# A minibinder and its interface with an AbrB-family protein

Our target was an AbrB/MazE/SpoVT family DNA-binding domain-containing protein from Bacillaceae: MTVYKRRIYNNGQIAVPKKLQKQLNFNAGDLLFIYILDKSIIIKANHDNKDLNQCYLSGNRISIPKEIRNILGITSDTPLIMGITDDKNGIFIKIEI

We started from this 63-residue minibinder: QEFTPEAADRLVRALEYSRPDDGEPDEATIALAFKKQFPGVTAEDFLEVYRRVVRRVEERRRQ

Backbone model:
Amino acid sequence: MTVYKRRIYNNGQIAVPKKLQKQLNFNAGDLLFIYILDKSIIIKANHDNKDLNQCYLSGNRISIPKEIRNILGITSDTPLIMGITDDKNGIFIKIEI
Amino acid sequence: QEFTPEAADRLVRALEYSRPDDGEPDEATIALAFKKQFPGVTAEDFLEVYRRVVRRVEERRRQ
């Protein structure tokens, strides 16, 4: 399983590798569900709970909402890893170590 | 999906919720998201949604 080492930018955005976008069929301008699960950020195109908050893919970047960053304690100094979820339907992002 | 006041409100909230901390609303990206959600609507409908996003951003900055 390939993981990508990342940090967020100072404005809260994180770059999403093009390979992950192609594997998941994410395209610029898509609205994606975003939520916390087990101290990970999960981003998926589909979810049974349609009331979950959504973010959008801006070019090759996603803004991690400030609420989520505050809950998880994530800043631009926080080392993160990103990869595909086990069900292969989304992206996970979590603190490294 | 159908362009209703409720659906427009959900889109406006999502676009504001996921905006970069220091970013201005990106018209091209908002237009793409809007067109994907409501493919049959007019430029005037888009401008109304865009203006609402800008208004929410400006209101946040005053707080």

Let's walk across the site. The binder's first helix lay along the target's stretch from Asn53 to Tyr56. The loop after that helix reached target Asn11, Gln13 and Arg69, and the second helix faced target Tyr56 and the loop from Ala28 to Leu31.

All the structures and effects on binding here were computed, and none was measured in a laboratory. Each design was made from the best so far, which I'll call the incumbent, and compared with it.

## The first helix and the connecting loop

Arginine in place of Ala14 was predicted to be binding-neutral. The alanine, in the first helix, had rested against target Gln54. Arginine kept that contact and added hydrogen bonds to Gln54 and the backbone of target Lys50, but binder Ser18 lost its bond to the backbone of target Tyr56. Gains and losses may have cancelled, and alanine stayed.

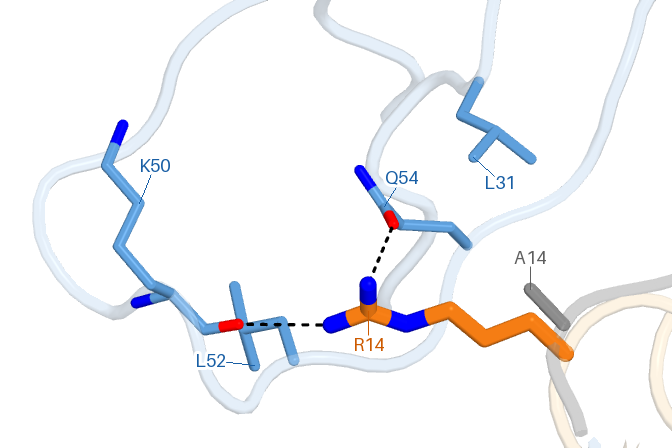
Arginine (orange) in place of binder Ala14 (gray), with target Leu31, Lys50, Leu52 and Gln54 in blue. Throughout, dashed lines are the polar contacts of just the one model drawn; only those that persist from model to model count as bonds in the text.

With threonine in place of Arg19, predicted binding was better than the incumbent's. Neither residue did more than graze the target from this loop position. Nearby, however, binder Ser18 gained contact with target Tyr56 and a hydrogen bond to the Gln54 backbone, and binder Asp26 bonded to target Ser58, although binder Gln37 left target Leu31. Perhaps the shorter, branched side chain helped the loop settle. Thr19 was carried forward.

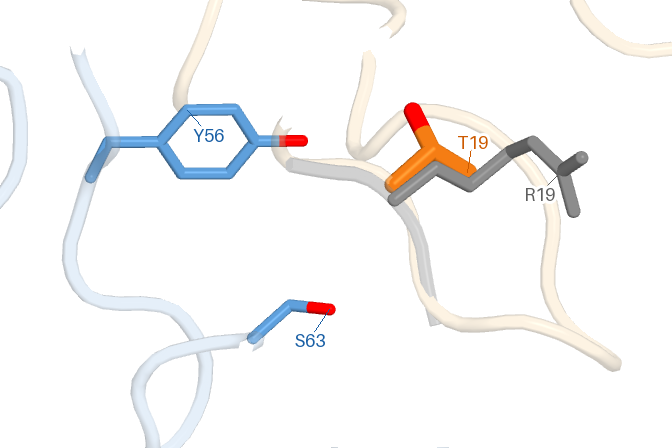
Threonine in place of binder Arg19, near target Tyr56 and Ser63.

Glutamate in place of Pro25 reduced the modelled affinity. The loop proline had only brushed target Tyr56, and glutamate found no lasting partner. Binder Gln37 regained target Leu31, but binder Asp26, Ile30 and Ala33 lost their contacts with target Ser58, Tyr56 and Gly29, respectively. Proline restricts the backbone, so it probably helped position the second helix. It was retained.

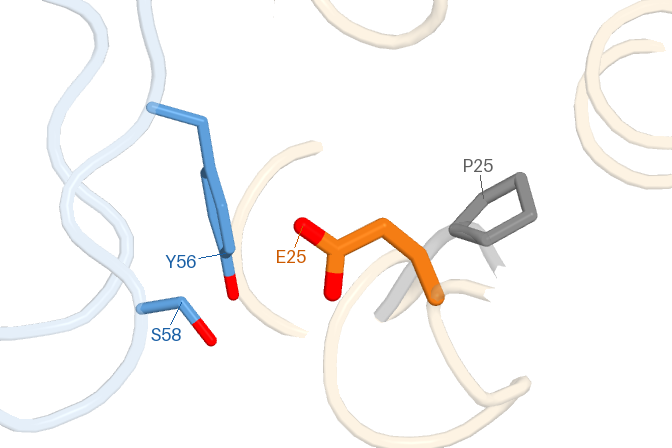
Glutamate in place of binder Pro25, near target Tyr56 and Ser58.

## The two helical faces

Glutamate in place of Thr29, together with leucine in place of Ala33, was a predicted gain for binding. Both sat in the second helix. Glu29 kept threonine's contact with target Tyr56 and reached further to hydrogen-bond with Ser58. Leu33 touched target Gly29 and Leu31, as alanine had, and extended to Tyr56.

Binder Lys36 and Gln37 also gained contacts around target Gly29, while binder Ser18, Asp26 and Ile30 gave some up. The longer side chains plausibly spanned the gap better, though we cannot divide the credit. Both changes were kept.

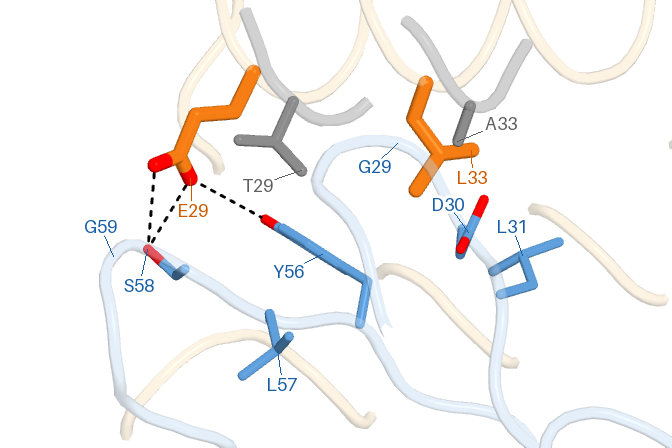
Glutamate in place of binder Thr29 and leucine in place of Ala33, facing target Gly29, Leu31, Tyr56 and Ser58.

With isoleucine in place of Leu32, computed binding was on par with the incumbent's. A glancing contact with target Ala28 became an equally light one with Gly29. This edge of the second helix seemed indifferent to how the hydrophobic side chain branched, and leucine stayed.

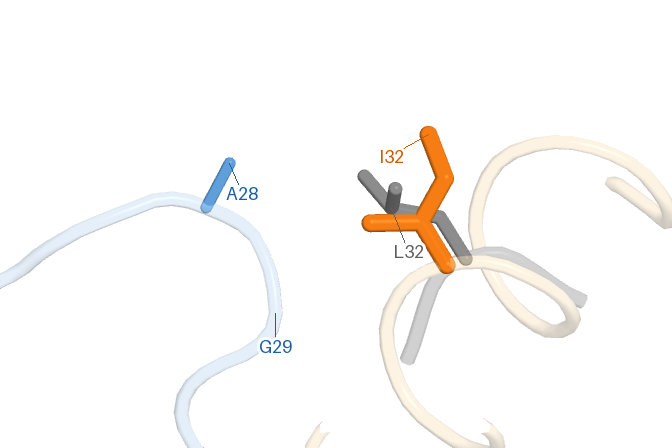
Isoleucine in place of binder Leu32, beside target Ala28 and Gly29.

Asparagine in place of Tyr17, with alanine in place of Val41, greatly enhanced the predicted affinity. In the first helix, tyrosine had lain against target Asn53 and Pro65, whereas the smaller asparagine touched only Pro65. Binder position 41, in a loop, had no stable contact with the target before or after. The contacts don't explain so large a gain, and neither change was tried alone. This design became the incumbent.

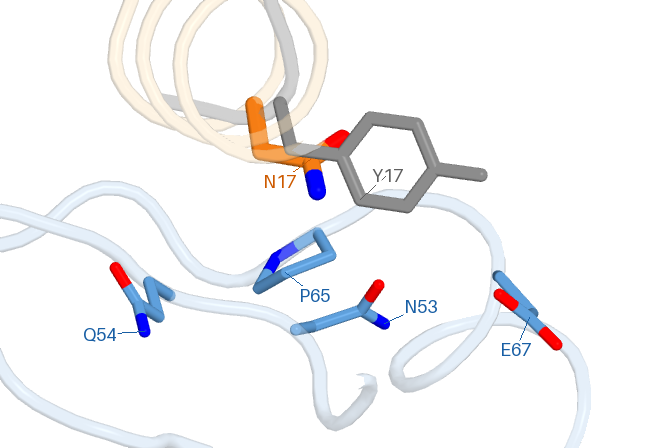
Asparagine in place of binder Tyr17, with target Asn53, Gln54, Pro65 and Glu67.

Phenylalanine in place of Leu33 was a large loss for modelled binding. The ring still met target Gly29 and Leu31 but no longer Tyr56, and binder Lys36 slipped away from target Gly29. Further off, binder Arg10 lost its salt bridge to target Asp51 and binder Asp22 its hydrogen bond to target Asn11, although binder Asn17 gained one to the target's Gln54 backbone. A bulky, rigid ring may have shifted the whole binder. Leucine remained.

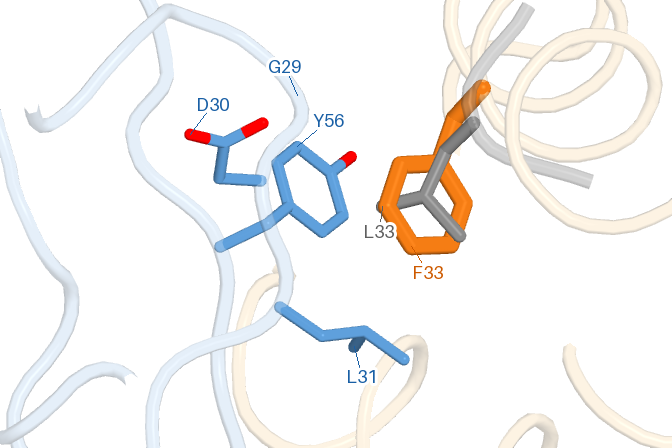
Phenylalanine in place of binder Leu33, among target Gly29, Asp30, Leu31 and Tyr56.

With glycine in place of Arg13 and threonine in place of Leu33, expected binding matched the incumbent's. Arg13, in the first helix, had only skimmed target Asp51 and Asn53, and glycine made no lasting contact. Thr33 gave up target Tyr56, kept Gly29 and Leu31, and hydrogen-bonded to the Gly29 backbone, as binder Gln37 ceased to do so.

Notice that phenylalanine had also lost Tyr56. That suggests its trouble was bulk, although the glycine here clouds the comparison. Neither change was adopted.

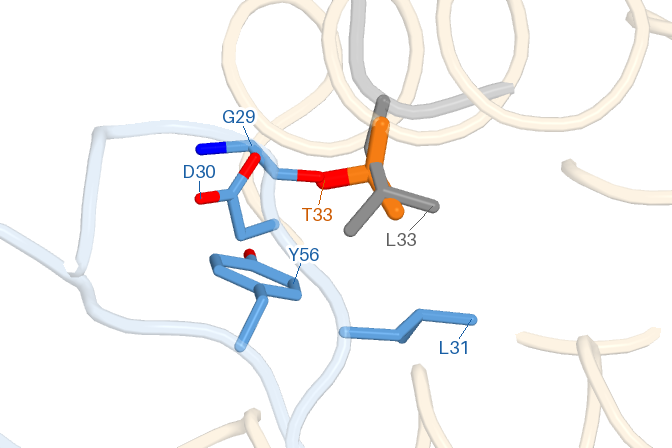
Threonine in place of binder Leu33, among target Gly29, Asp30, Leu31 and Tyr56.

## The loop facing target Asn11 and Arg69

Glutamine in place of Arg13, with leucine in place of Asp21, sharply reduced the computed affinity. The glutamine only brushed target Asn53. Leu21 preserved aspartate's contact with target Asn11, including the hydrogen bond between their backbones, but an uncharged side chain could not keep the salt bridge to target Arg69. Since the previous design had tolerated losing Arg13, I suspect that missing bridge, without being able to isolate it. The incumbent stood.

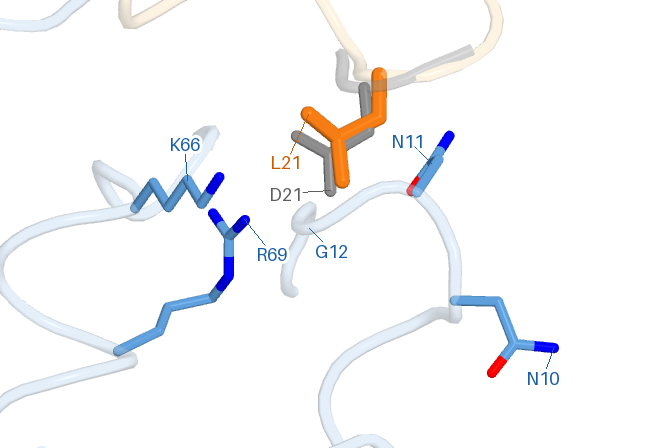
Leucine in place of binder Asp21, near target Asn11, Lys66 and Arg69.

Glutamine in place of Arg10, with glutamate in place of Asp21, was a predicted loss for binding. This time the loop kept its negative charge, along with its contacts to target Asn11 and Arg69. In the first helix, however, the salt bridge from Arg10 to target Asp51 gave way to a hydrogen bond from Gln10 to the target's Lys50 backbone. The lost charge pair was the visible difference, though glutamate's extra length may also have cost something. Both changes were dropped.

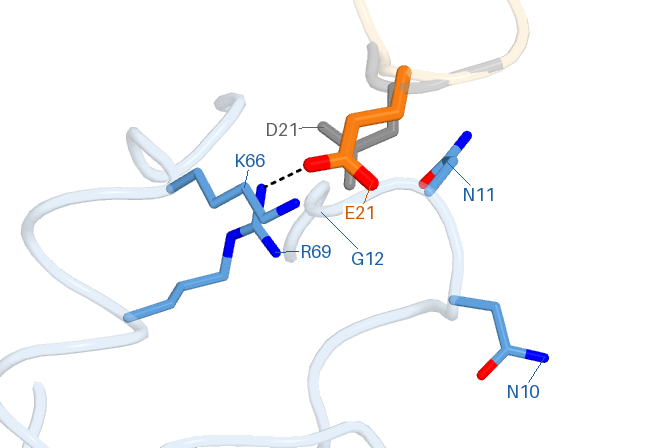
Glutamate in place of binder Asp21, near target Asn11, Lys66 and Arg69.

With leucine in place of Pro20, predicted binding was far worse than the incumbent's. Proline had nestled against target Asn11 and Gln13. The new design could not be placed reliably on the target, so I can't describe leucine's contacts. Possibly the proline ring both fitted that surface and held the turn presenting binder Asp21. Proline stayed.

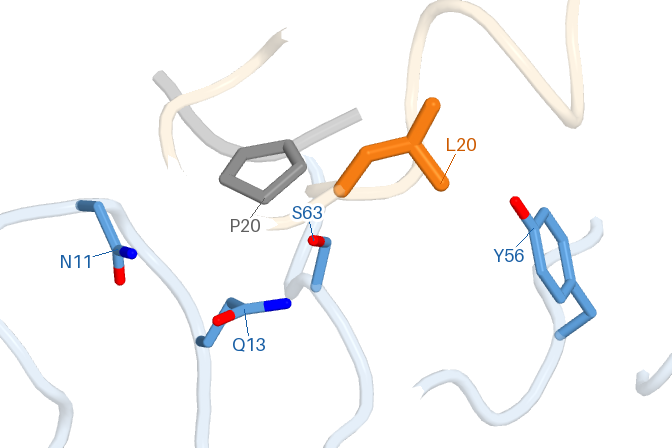
Leucine in place of binder Pro20, overlaid on the earlier design's pose, with target Asn11, Gln13, Tyr56 and Ser63.

## The second helix along the target's loops

Glutamate in place of Arg13, with methionine in place of Gln37, greatly reduced the expected affinity. Glu13 made only faint contact with target Asn53. Methionine still lay against target Leu31 but lacked the amide that had hydrogen-bonded to the Gly29 backbone. Binder Lys36 also lost its hold on target Ala28 and Gly29, and binder Leu11 left target Leu31. The end of the second helix may have loosened, and a new negative charge near target Asp51 could have added to the cost. Neither change was kept.

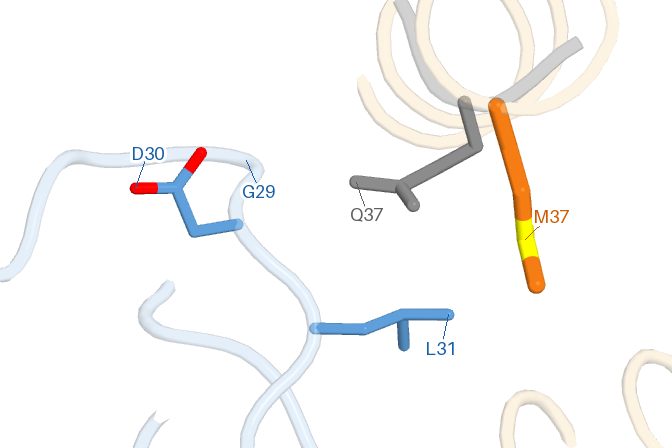
Methionine in place of binder Gln37, against target Gly29, Asp30 and Leu31.

Glutamine in place of Glu29 was a loss for computed binding. Glutamate had touched and hydrogen-bonded to both target Tyr56 and Ser58. Glutamine still leaned on Tyr56 but bonded only to Ser58. Because the side chains are nearly the same size, the comparison suggests that a carboxylate, with both oxygens accepting hydrogen bonds, suited this spot better than an amide. Glu29 stayed.

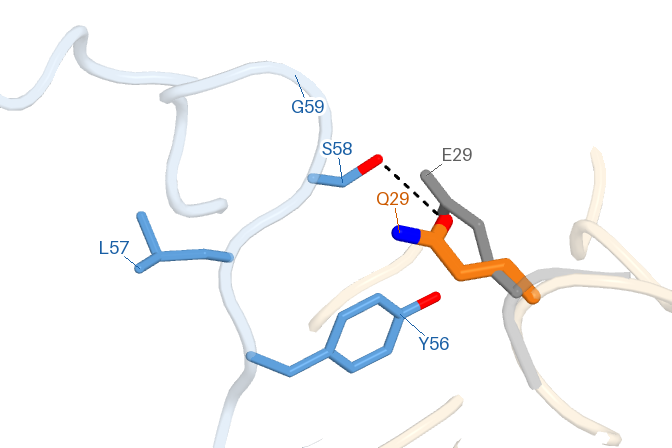
Glutamine in place of binder Glu29, beside target Tyr56, Leu57, Ser58 and Gly59.

With aspartate in place of Arg10 and methionine in place of Gln37, modelled binding was far worse than the incumbent's. The charge reversal removed the salt bridge to target Asp51, leaving Asp10 just grazing target Lys50 and Gln54. Met37 again kept target Leu31 but lost the bond to Gly29, and binder Lys36 again let go of target Ala28 and Gly29. A new bond from binder Asn17 to the target's Gln54 backbone evidently did not compensate. Either change could have been responsible, and both were discarded.

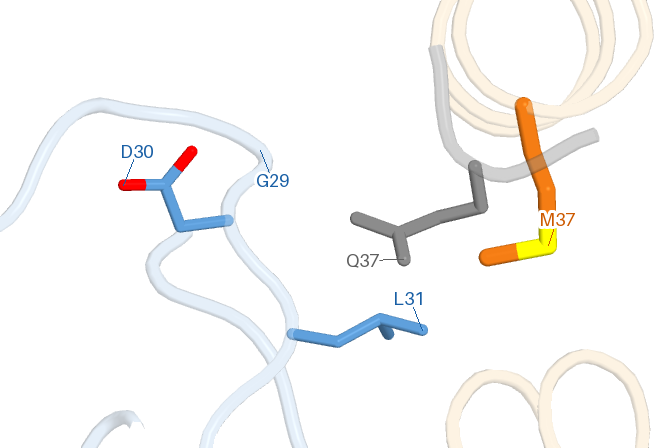
Methionine in place of binder Gln37, with target Gly29, Asp30 and Leu31.

## The target's stretch from Lys50 to Ser58

Tyrosine in place of Arg10, with leucine in place of Ile30, strongly reduced the predicted affinity. Tyr10 lay against target Lys50 and Asp51, exchanging the salt bridge for a hydrogen bond to Asp51. In the second helix, Leu30 met target Tyr56 more fully than isoleucine had. So more contact did not mean a better design. The lost positive charge may have mattered, as in the other Arg10 replacements, but leucine could have contributed too. The incumbent held.

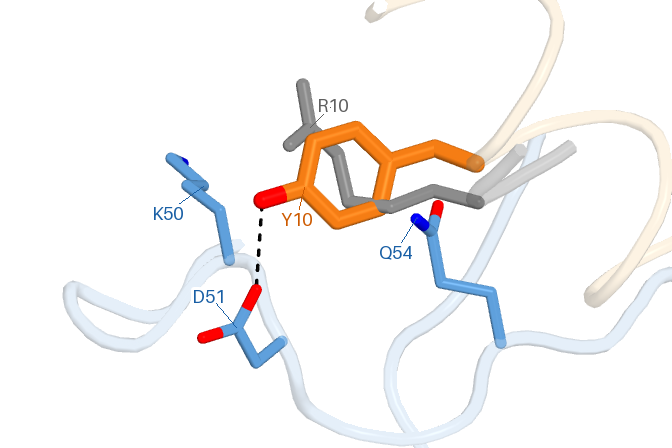
Tyrosine in place of binder Arg10, near target Lys50, Asp51 and Gln54.

Glycine in place of Ser18 was computed to be binding-neutral. Serine, at the end of the first helix, had touched target Tyr56 and hydrogen-bonded to its backbone. Glycine bonded to Tyr56 through its own backbone and preserved the backbone bond to target Ser63, although binder Asp22 and Glu29 lost hydrogen bonds to target Asn11 and Tyr56, respectively. The main chain apparently could do much of the work here. Serine was retained.

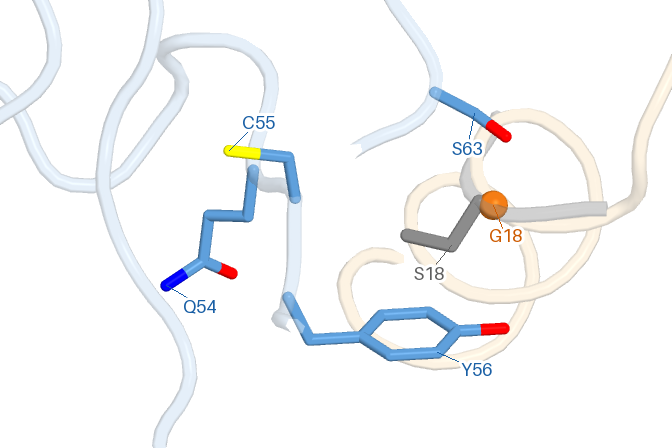
Glycine in place of binder Ser18, with target Gln54, Cys55, Tyr56 and Ser63.

With histidine in place of Arg13 and asparagine in place of Glu29, predicted binding fell far below the incumbent's. Histidine turned a light touch on target Asn53 into a hydrogen bond. Asn29 still touched target Tyr56 but traded glutamate's bonds to Tyr56 and Ser58 for one to the Leu57 backbone.

Contacts also rearranged around binder Ser18 and Asp26, while binder Arg10 lost its salt bridge and binder Lys36 its bond to target Ala28. A shorter, neutral residue at position 29 may have pulled the binder out of register, though histidine's part remained unknown. Neither change was carried forward.

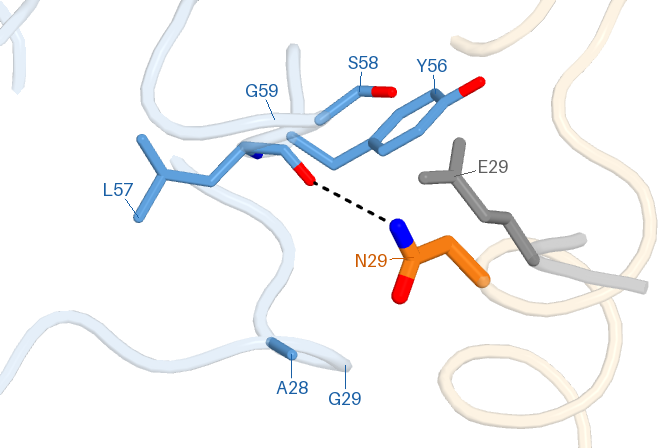
Asparagine in place of binder Glu29, near target Tyr56, Leu57 and Ser58.

## The interface as a whole

The best design overall carried Asn17, Thr19, Glu29, Leu33 and Ala41. Its predicted binding was far better than the starting design's, and its interface was modelled with confidence.

Here is its sequence: QEFTPEAADRLVRALENSTPDDGEPDEAEIALLFKKQFPGATAEDFLEVYRRVVRRVEERRRQ

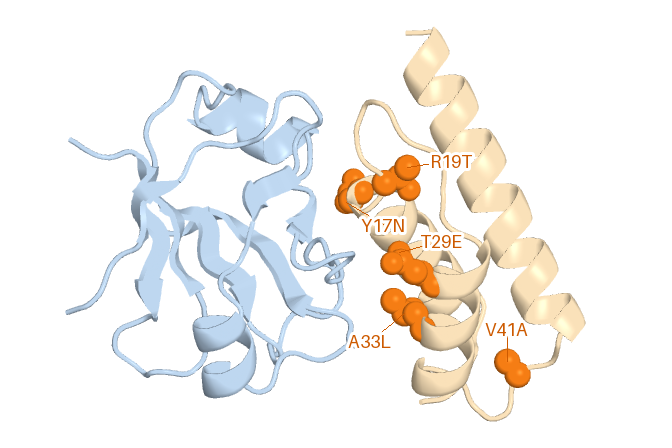
The whole final complex, with the target in pale blue, the binder in pale orange and side chains that differ from the start as orange spheres.

So what did this target want from a binder? At the centre, the predictions favored glutamate at binder position 29, reaching target Tyr56 and Ser58, and a modest side chain such as leucine at 33. In the binder's loop they favored threonine over arginine at 19, and prolines at 20 and 25.

On the less direct evidence of paired changes, they favored arginine at binder position 10 opposite target Asp51, aspartate at 21 opposite target Arg69, and glutamine at 37 to bond with the target's Gly29 backbone. Binder Asn17 and Ala41 were favored together, while positions 14, 18 and 32 tolerated the alternatives tried.

The things to avoid, by these predictions, were a bulky aromatic ring at binder position 33, a neutral amide at 29, replacement of either loop proline, and probably any change that sacrificed the salt bridges at 10 and 21 or the hydrogen bond at 37.